Improving a nanobody against human Protein turtle homolog B

The target is an Ig-like domain of human Protein turtle homolog B.

Target sequence: PTFTETPPQYIEAKEGGSITMTCTAFGNPKPIVTWLKEGTLLGASGKYQVSDGSLTVTSVSREDRGAYTCRAYSIQGEAVHTTHLLVQ

Starting nanobody, numbered sequentially like the target: QVQLVESGGGLAQAGGSLRLSCAASGRLSDGYSTAWFRQPPGKEREFVAAGPSDVPITYYADSVKGRFTISRDNAKNTVYLQMNSLKPEDTAVYYCAASRIFGGGNPEYYDYWGQGTQVTVSS

All structures and effects on binding described here are computed predictions, not measurements.

The first variant replaces I with H at position 101, in the binder's CDR3 loop. The replacement is predicted to be tolerated, with the modelled interaction about unchanged. It exchanges a branched hydrocarbon for a more polar ring, but neither version of the binder can be placed reliably on the target, so there are no contacts to interpret. The starting sequence remains the best design so far.

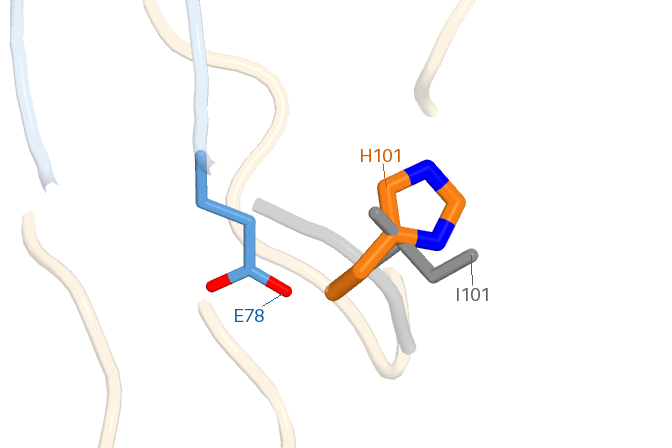
I to H at binder position 101 beside target E78, with the old side chain in gray, the new one in orange and the target in blue. Only one of the repeated predictions is pictured each time, with dashes for its possible hydrogen bonds; only those that persist from model to model count as bonds in the text.

S to G at position 53, in CDR2, is predicted to be damaging. Glycine removes a small hydroxyl side chain and gives the backbone more freedom. A looser loop could be the cost, though that is a guess while the binding geometry is uncertain both before and after. The binder keeps S53.

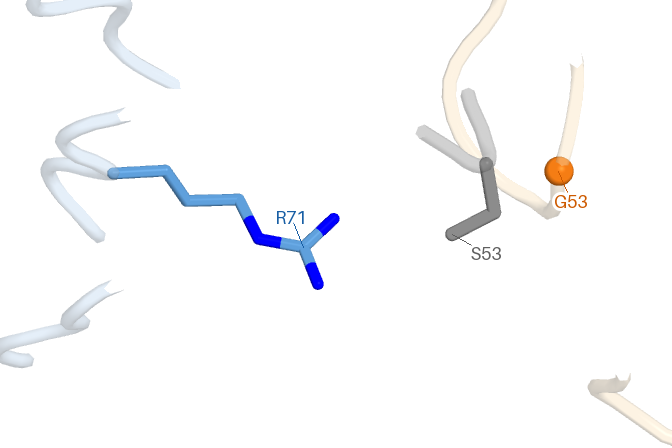
S to G at binder position 53, shown with target R71.

With Y to N at position 59, also in CDR2, the modelled interaction gets weaker than that of the starting design. Asparagine is polar, like the tip of tyrosine, but is shorter and has no ring. Lost aromatic surface may matter here, although no dependable model of the complex confirms it. The replacement is dropped.

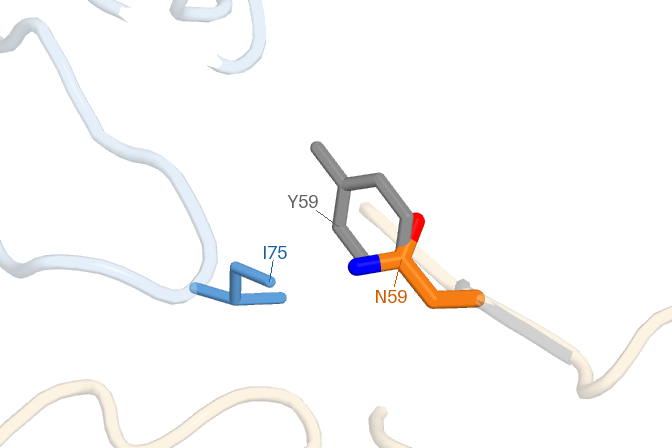
Y to N at binder position 59 near target I75, with the old binder laid onto the new pose.

The next variant carries D to I at position 54 in CDR2, which is predicted to be damaging. A negative charge gives way to a hydrophobic side chain that branches close to the backbone. The binder's placement stays unresolved, so the result says only that making this position greasier is not enough. D54 stays.

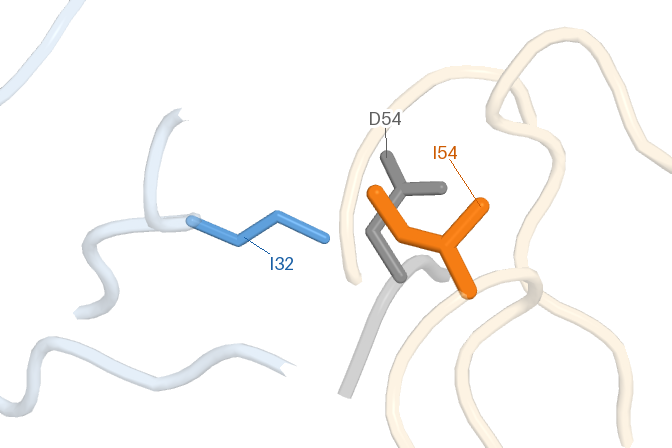
D to I at binder position 54 near target I32, with the old binder superimposed on the new pose.

Back in the neighboring slot of CDR2, S to D at position 53 makes the modelled interaction weaker. Adding a negative charge thus fares poorly, as removing the side chain does. Serine may suit the local shape of the loop, but there are no trustworthy contacts to support that idea. The starting design is retained.

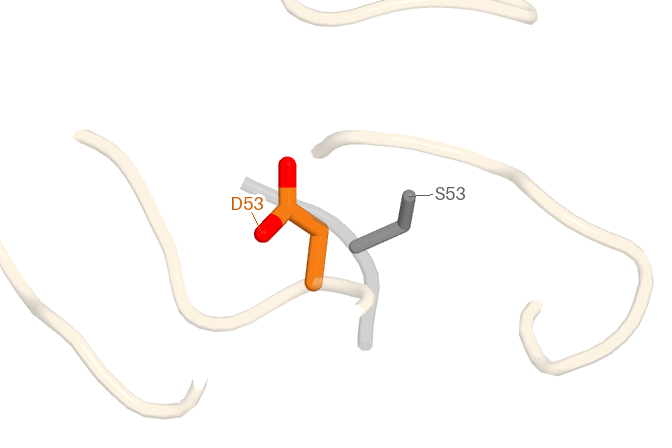
S to D at binder position 53, with the old binder laid onto the new pose and no target residue close enough to draw.

In CDR3, G to R at position 104 is predicted to be damaging. The smallest residue becomes a long, positively charged one. With no settled arrangement of the two proteins, the effects of size, charge and reduced backbone freedom cannot be told apart. The binder keeps G104.

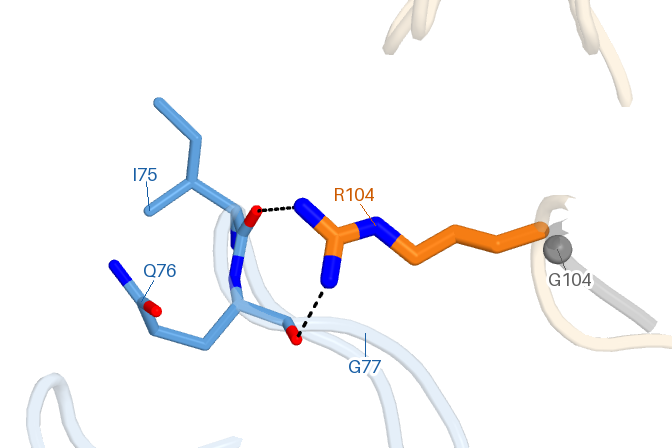
G to R at binder position 104 with target I75, Q76 and G77, the old binder overlaid on the new pose.

Another variant makes the replacement G to L at position 104, and the modelled interaction again gets weaker. Its placement is also uncertain, but leucine is uncharged, so charge alone cannot account for both results. A reasonable inference is that this part of CDR3 needs the small size or flexibility of glycine. The starting sequence is still the best design so far.

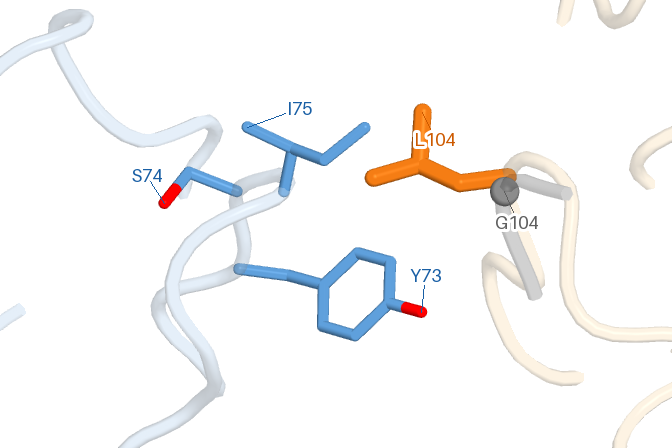
G to L at binder position 104 with target Y73, S74 and I75, the old binder overlaid on the new pose.

D to T at position 54 in CDR2, together with G to K at position 103 in CDR3, is predicted to be damaging. The pair removes a negative charge from one loop and adds a long, positive side chain to the other. The complex is too uncertain to explain the loss, and neither replacement can be blamed separately. Both are discarded.

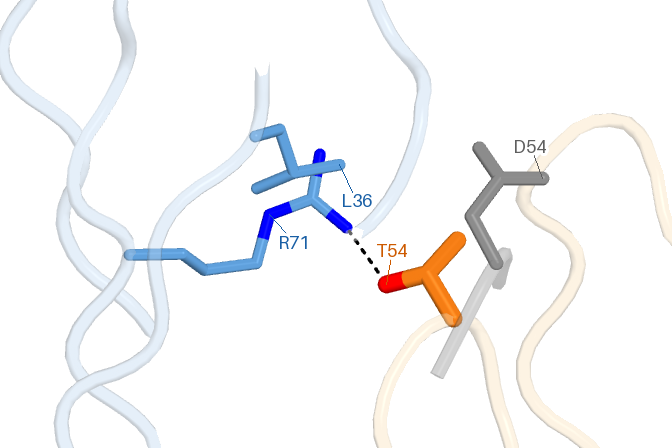
D to T at binder position 54, shown with target L36 and R71.

Y to F at position 59 in CDR2 is predicted to be advantageous. Only a hydroxyl group is removed, yet the binder now takes up a credible position on the target, with F59 resting against target Y73 and S74. This patch seems to prefer a nonpolar ring, perhaps because a hydroxyl would have to shed water without finding a good hydrogen bond partner. That reading also fits the poor result with asparagine, which is polar and lacks the ring. The variant becomes the best design so far, and F59 is carried forward.

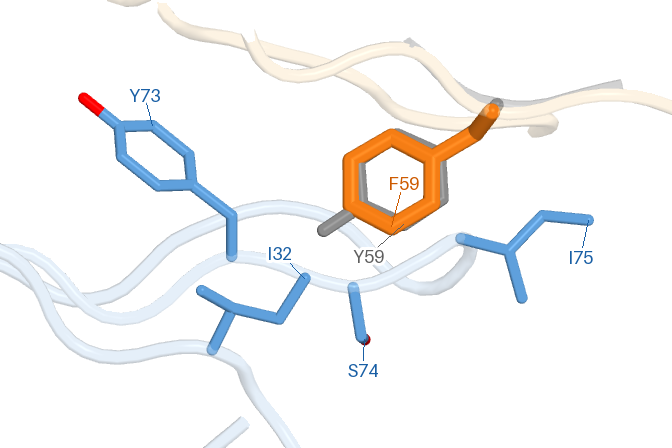
Y to F at binder position 59, shown with target I32, Y73, S74 and I75.

On this new background, P to A at position 52 in CDR2 is combined with F to M at position 102 in CDR3, and the modelled interaction gets weaker. Beforehand, binder P52 lies against target Y73, while binder F102 covers target Y73, G77 and E78. Afterward the binder no longer has a well-defined placement. Alanine lacks the rigidity of proline, and methionine lacks the flat face of phenylalanine, so either could loosen the fit around target Y73. Neither is kept.

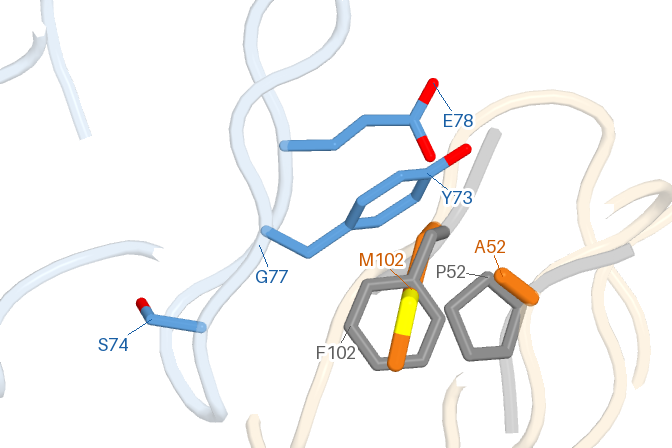
F to M at binder position 102 and P to A at position 52, shown with target Y73, S74, G77 and E78.

I to H at position 101 returns, now alongside F59, and is predicted to be tolerated. Binder I101 sits against target E78, whereas H101 only grazes it. Elsewhere, binder D54 gains contact with target L36 and a hydrogen bond to target Y73. The loss in CDR3 and the gains in CDR2 may roughly cancel, a reminder that a replacement can shift contacts beyond its own loop. With no clear benefit, the best design so far keeps I101.

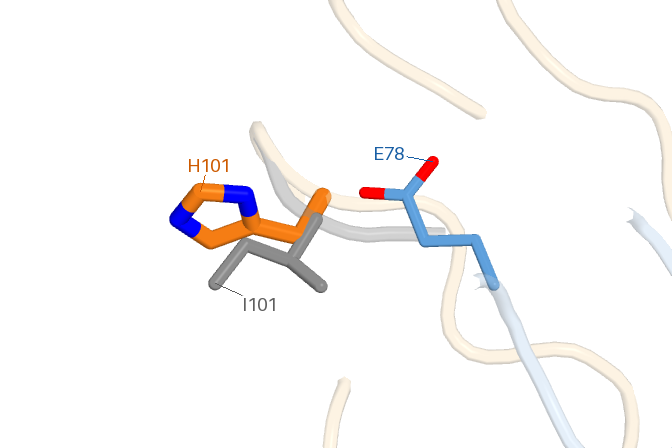
I to H at binder position 101, shown with target E78.

The modelled interaction with D to Y at position 54 in CDR2 and Y to K at position 109 in CDR3 gets stronger. Binder D54 only brushes target L41, while the larger Y54 leans on target L36, a natural hydrophobic partner for a ring. Binder Y109 has little contact with target Q76, while K109 donates a hydrogen bond to that residue's backbone. The backbone of binder F102 also gains a hydrogen bond to target E78. Either replacement, or both, could be responsible, and they go forward together in the new best design so far.

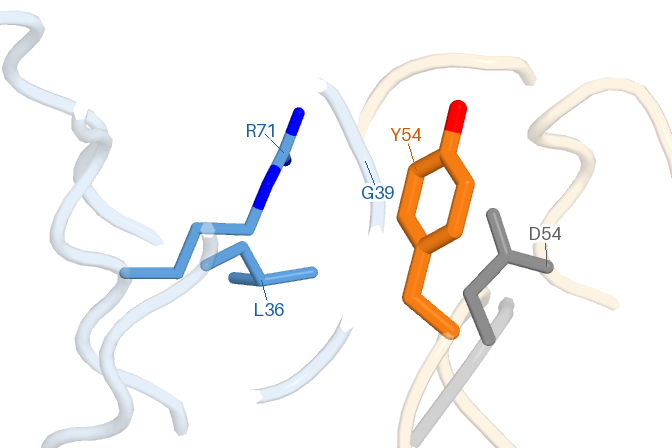
D to Y at binder position 54, shown with target L36, G39 and R71.

Within CDR3, F to K at position 102 plus K to H at position 109 is predicted to be severely damaging. In the best design so far, the F102 ring lies over target Y73, G77 and E78, its backbone bonds to E78, and K109 reaches the backbone of target Q76. The variant cannot be positioned with any confidence. Lysine might look like a good partner for the acidic E78, but it offers no flat packing surface, and histidine may be too short to reach Q76. Their separate costs are unknown, and both are rejected.

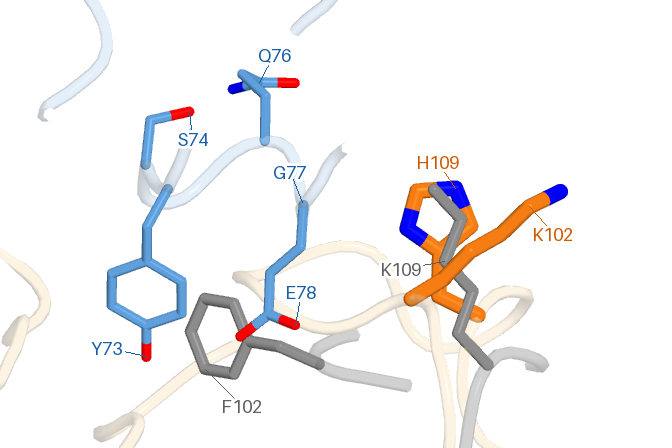
F to K at binder position 102 and K to H at position 109, shown with target Y73, S74, Q76, G77 and E78.

When I to D at position 57 in CDR2 is paired with G to K at position 104 in CDR3, the modelled interaction gets much weaker. Before the change, binder I57 nestles against target I32 and Y73, and binder G104 just skims target S74, I75 and G77. After it, no reliable complex emerges. Lysine could crowd that target loop, in line with the arginine and leucine results, but position 57 also trades a hydrophobic side chain for a charged one. This variant alone cannot separate the two effects, and it is set aside.

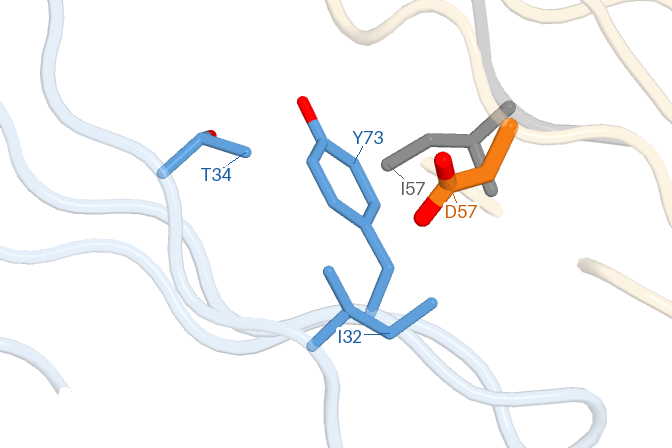
I to D at binder position 57 with target I32, T34 and Y73, the variant laid onto the earlier design's pose.

F to Y at position 59 in CDR2, with F to M at position 102 in CDR3, is predicted to be highly damaging. Both phenylalanines touch target Y73, with F59 extending to target S74 and F102 to target G77 and E78. Once the hydroxyl is restored to one and the ring is taken from the other, the binder's position becomes uncertain. This agrees with the earlier preference for F over Y at position 59, though methionine may share the blame. Both phenylalanines stay.

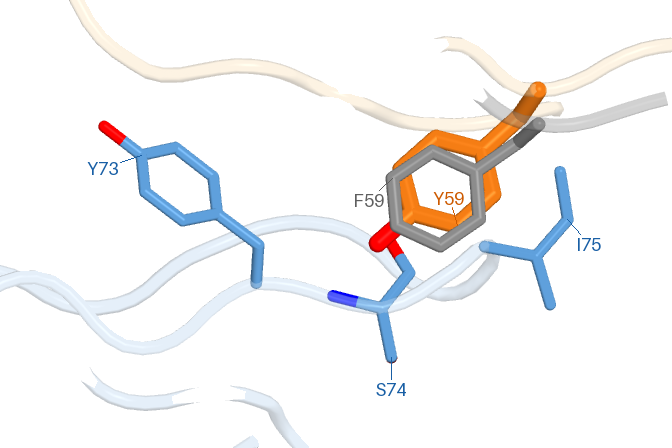
F to Y at binder position 59, shown with target Y73, S74 and I75.

I to D at position 57, this time on its own, is predicted to be strongly advantageous. Where binder I57 lies against target I32 and Y73, D57 gives up I32, stays against Y73 and forms a hydrogen bond with it. A carboxylate is a good acceptor for a tyrosine hydroxyl. The surroundings adjust too: binder Y54 gains packing against target R71 and Y73 and a hydrogen bond to target E78, while binder F102 loses contact with Y73. The large gain plausibly comes from this better seating of CDR2, and D57 is kept.

This variant differs from the earlier D57 and K104 pair only at position 104, which identifies lysine there as the damaging member in that combination. A useful replacement can be hidden by the one it is tested with.

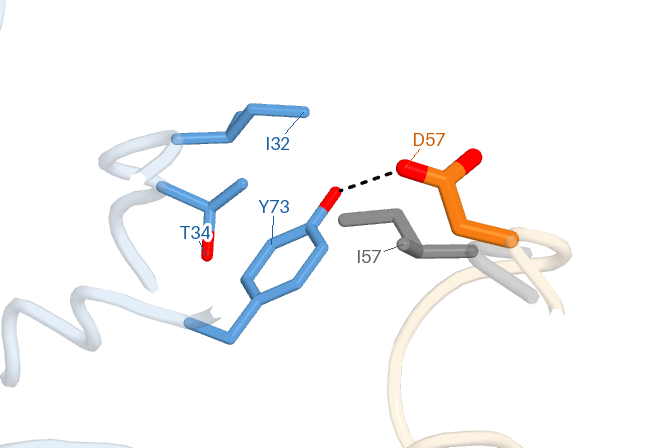
I to D at binder position 57, shown with target I32, T34 and Y73.

That variant is the best design overall. It carries D to Y at position 54, I to D at position 57, Y to F at position 59 and Y to K at position 109. Its modelled interaction is much stronger than that of the starting design, although the predicted interface is only moderately confident.

Final sequence: QVQLVESGGGLAQAGGSLRLSCAASGRLSDGYSTAWFRQPPGKEREFVAAGPSYVPDTFYADSVKGRFTISRDNAKNTVYLQMNSLKPEDTAVYYCAASRIFGGGNPEKYDYWGQGTQVTVSS

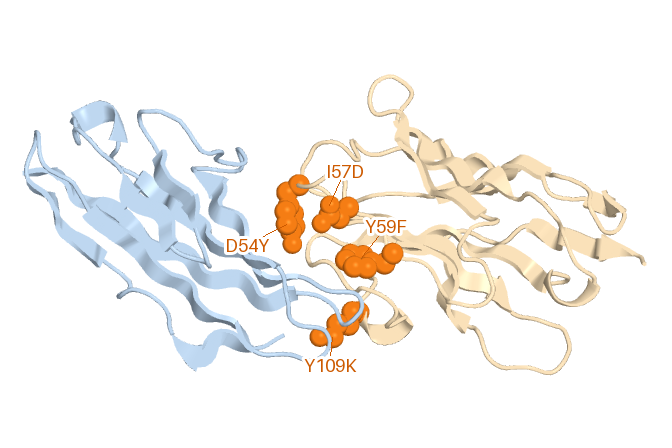
The whole final complex, with the target in pale blue, the binder in pale orange and the side chains that differ from the start as orange spheres.

The predictions favor a binder whose CDR2 surrounds target Y73. They prefer a nonpolar aromatic ring at position 59, against target Y73, S74 and I75, and a short hydrogen bond acceptor, aspartate, at position 57. These are the best supported choices because each is tested alone. Binder P52 and V55 add nonpolar packing on Y73, with V55 also reaching target L41. Tyrosine appears to suit position 54, where it spans target L36, R71, Y73 and E78 and hydrogen bonds to E78, though its benefit is never separated from that of binder K109, which is not among the main contacts of the final model.

In CDR3, the predictions favor keeping F102 against target G77 and E78, and keeping the backbone-to-backbone hydrogen bonds from binder F102 to target E78 and from binder G105 to target I75. The binder's framework residue F47 supplies further hydrophobic contact with I75. Position 101, beside target E78, is more forgiving and accepts either I or H.

The predictions argue against bulky side chains in place of binder G104, N or Y at position 59, and, at least in the starting background, G or D at position 53 and I at position 54. Replacing P52, F102 or G103 also looks risky, though that evidence comes only from paired replacements.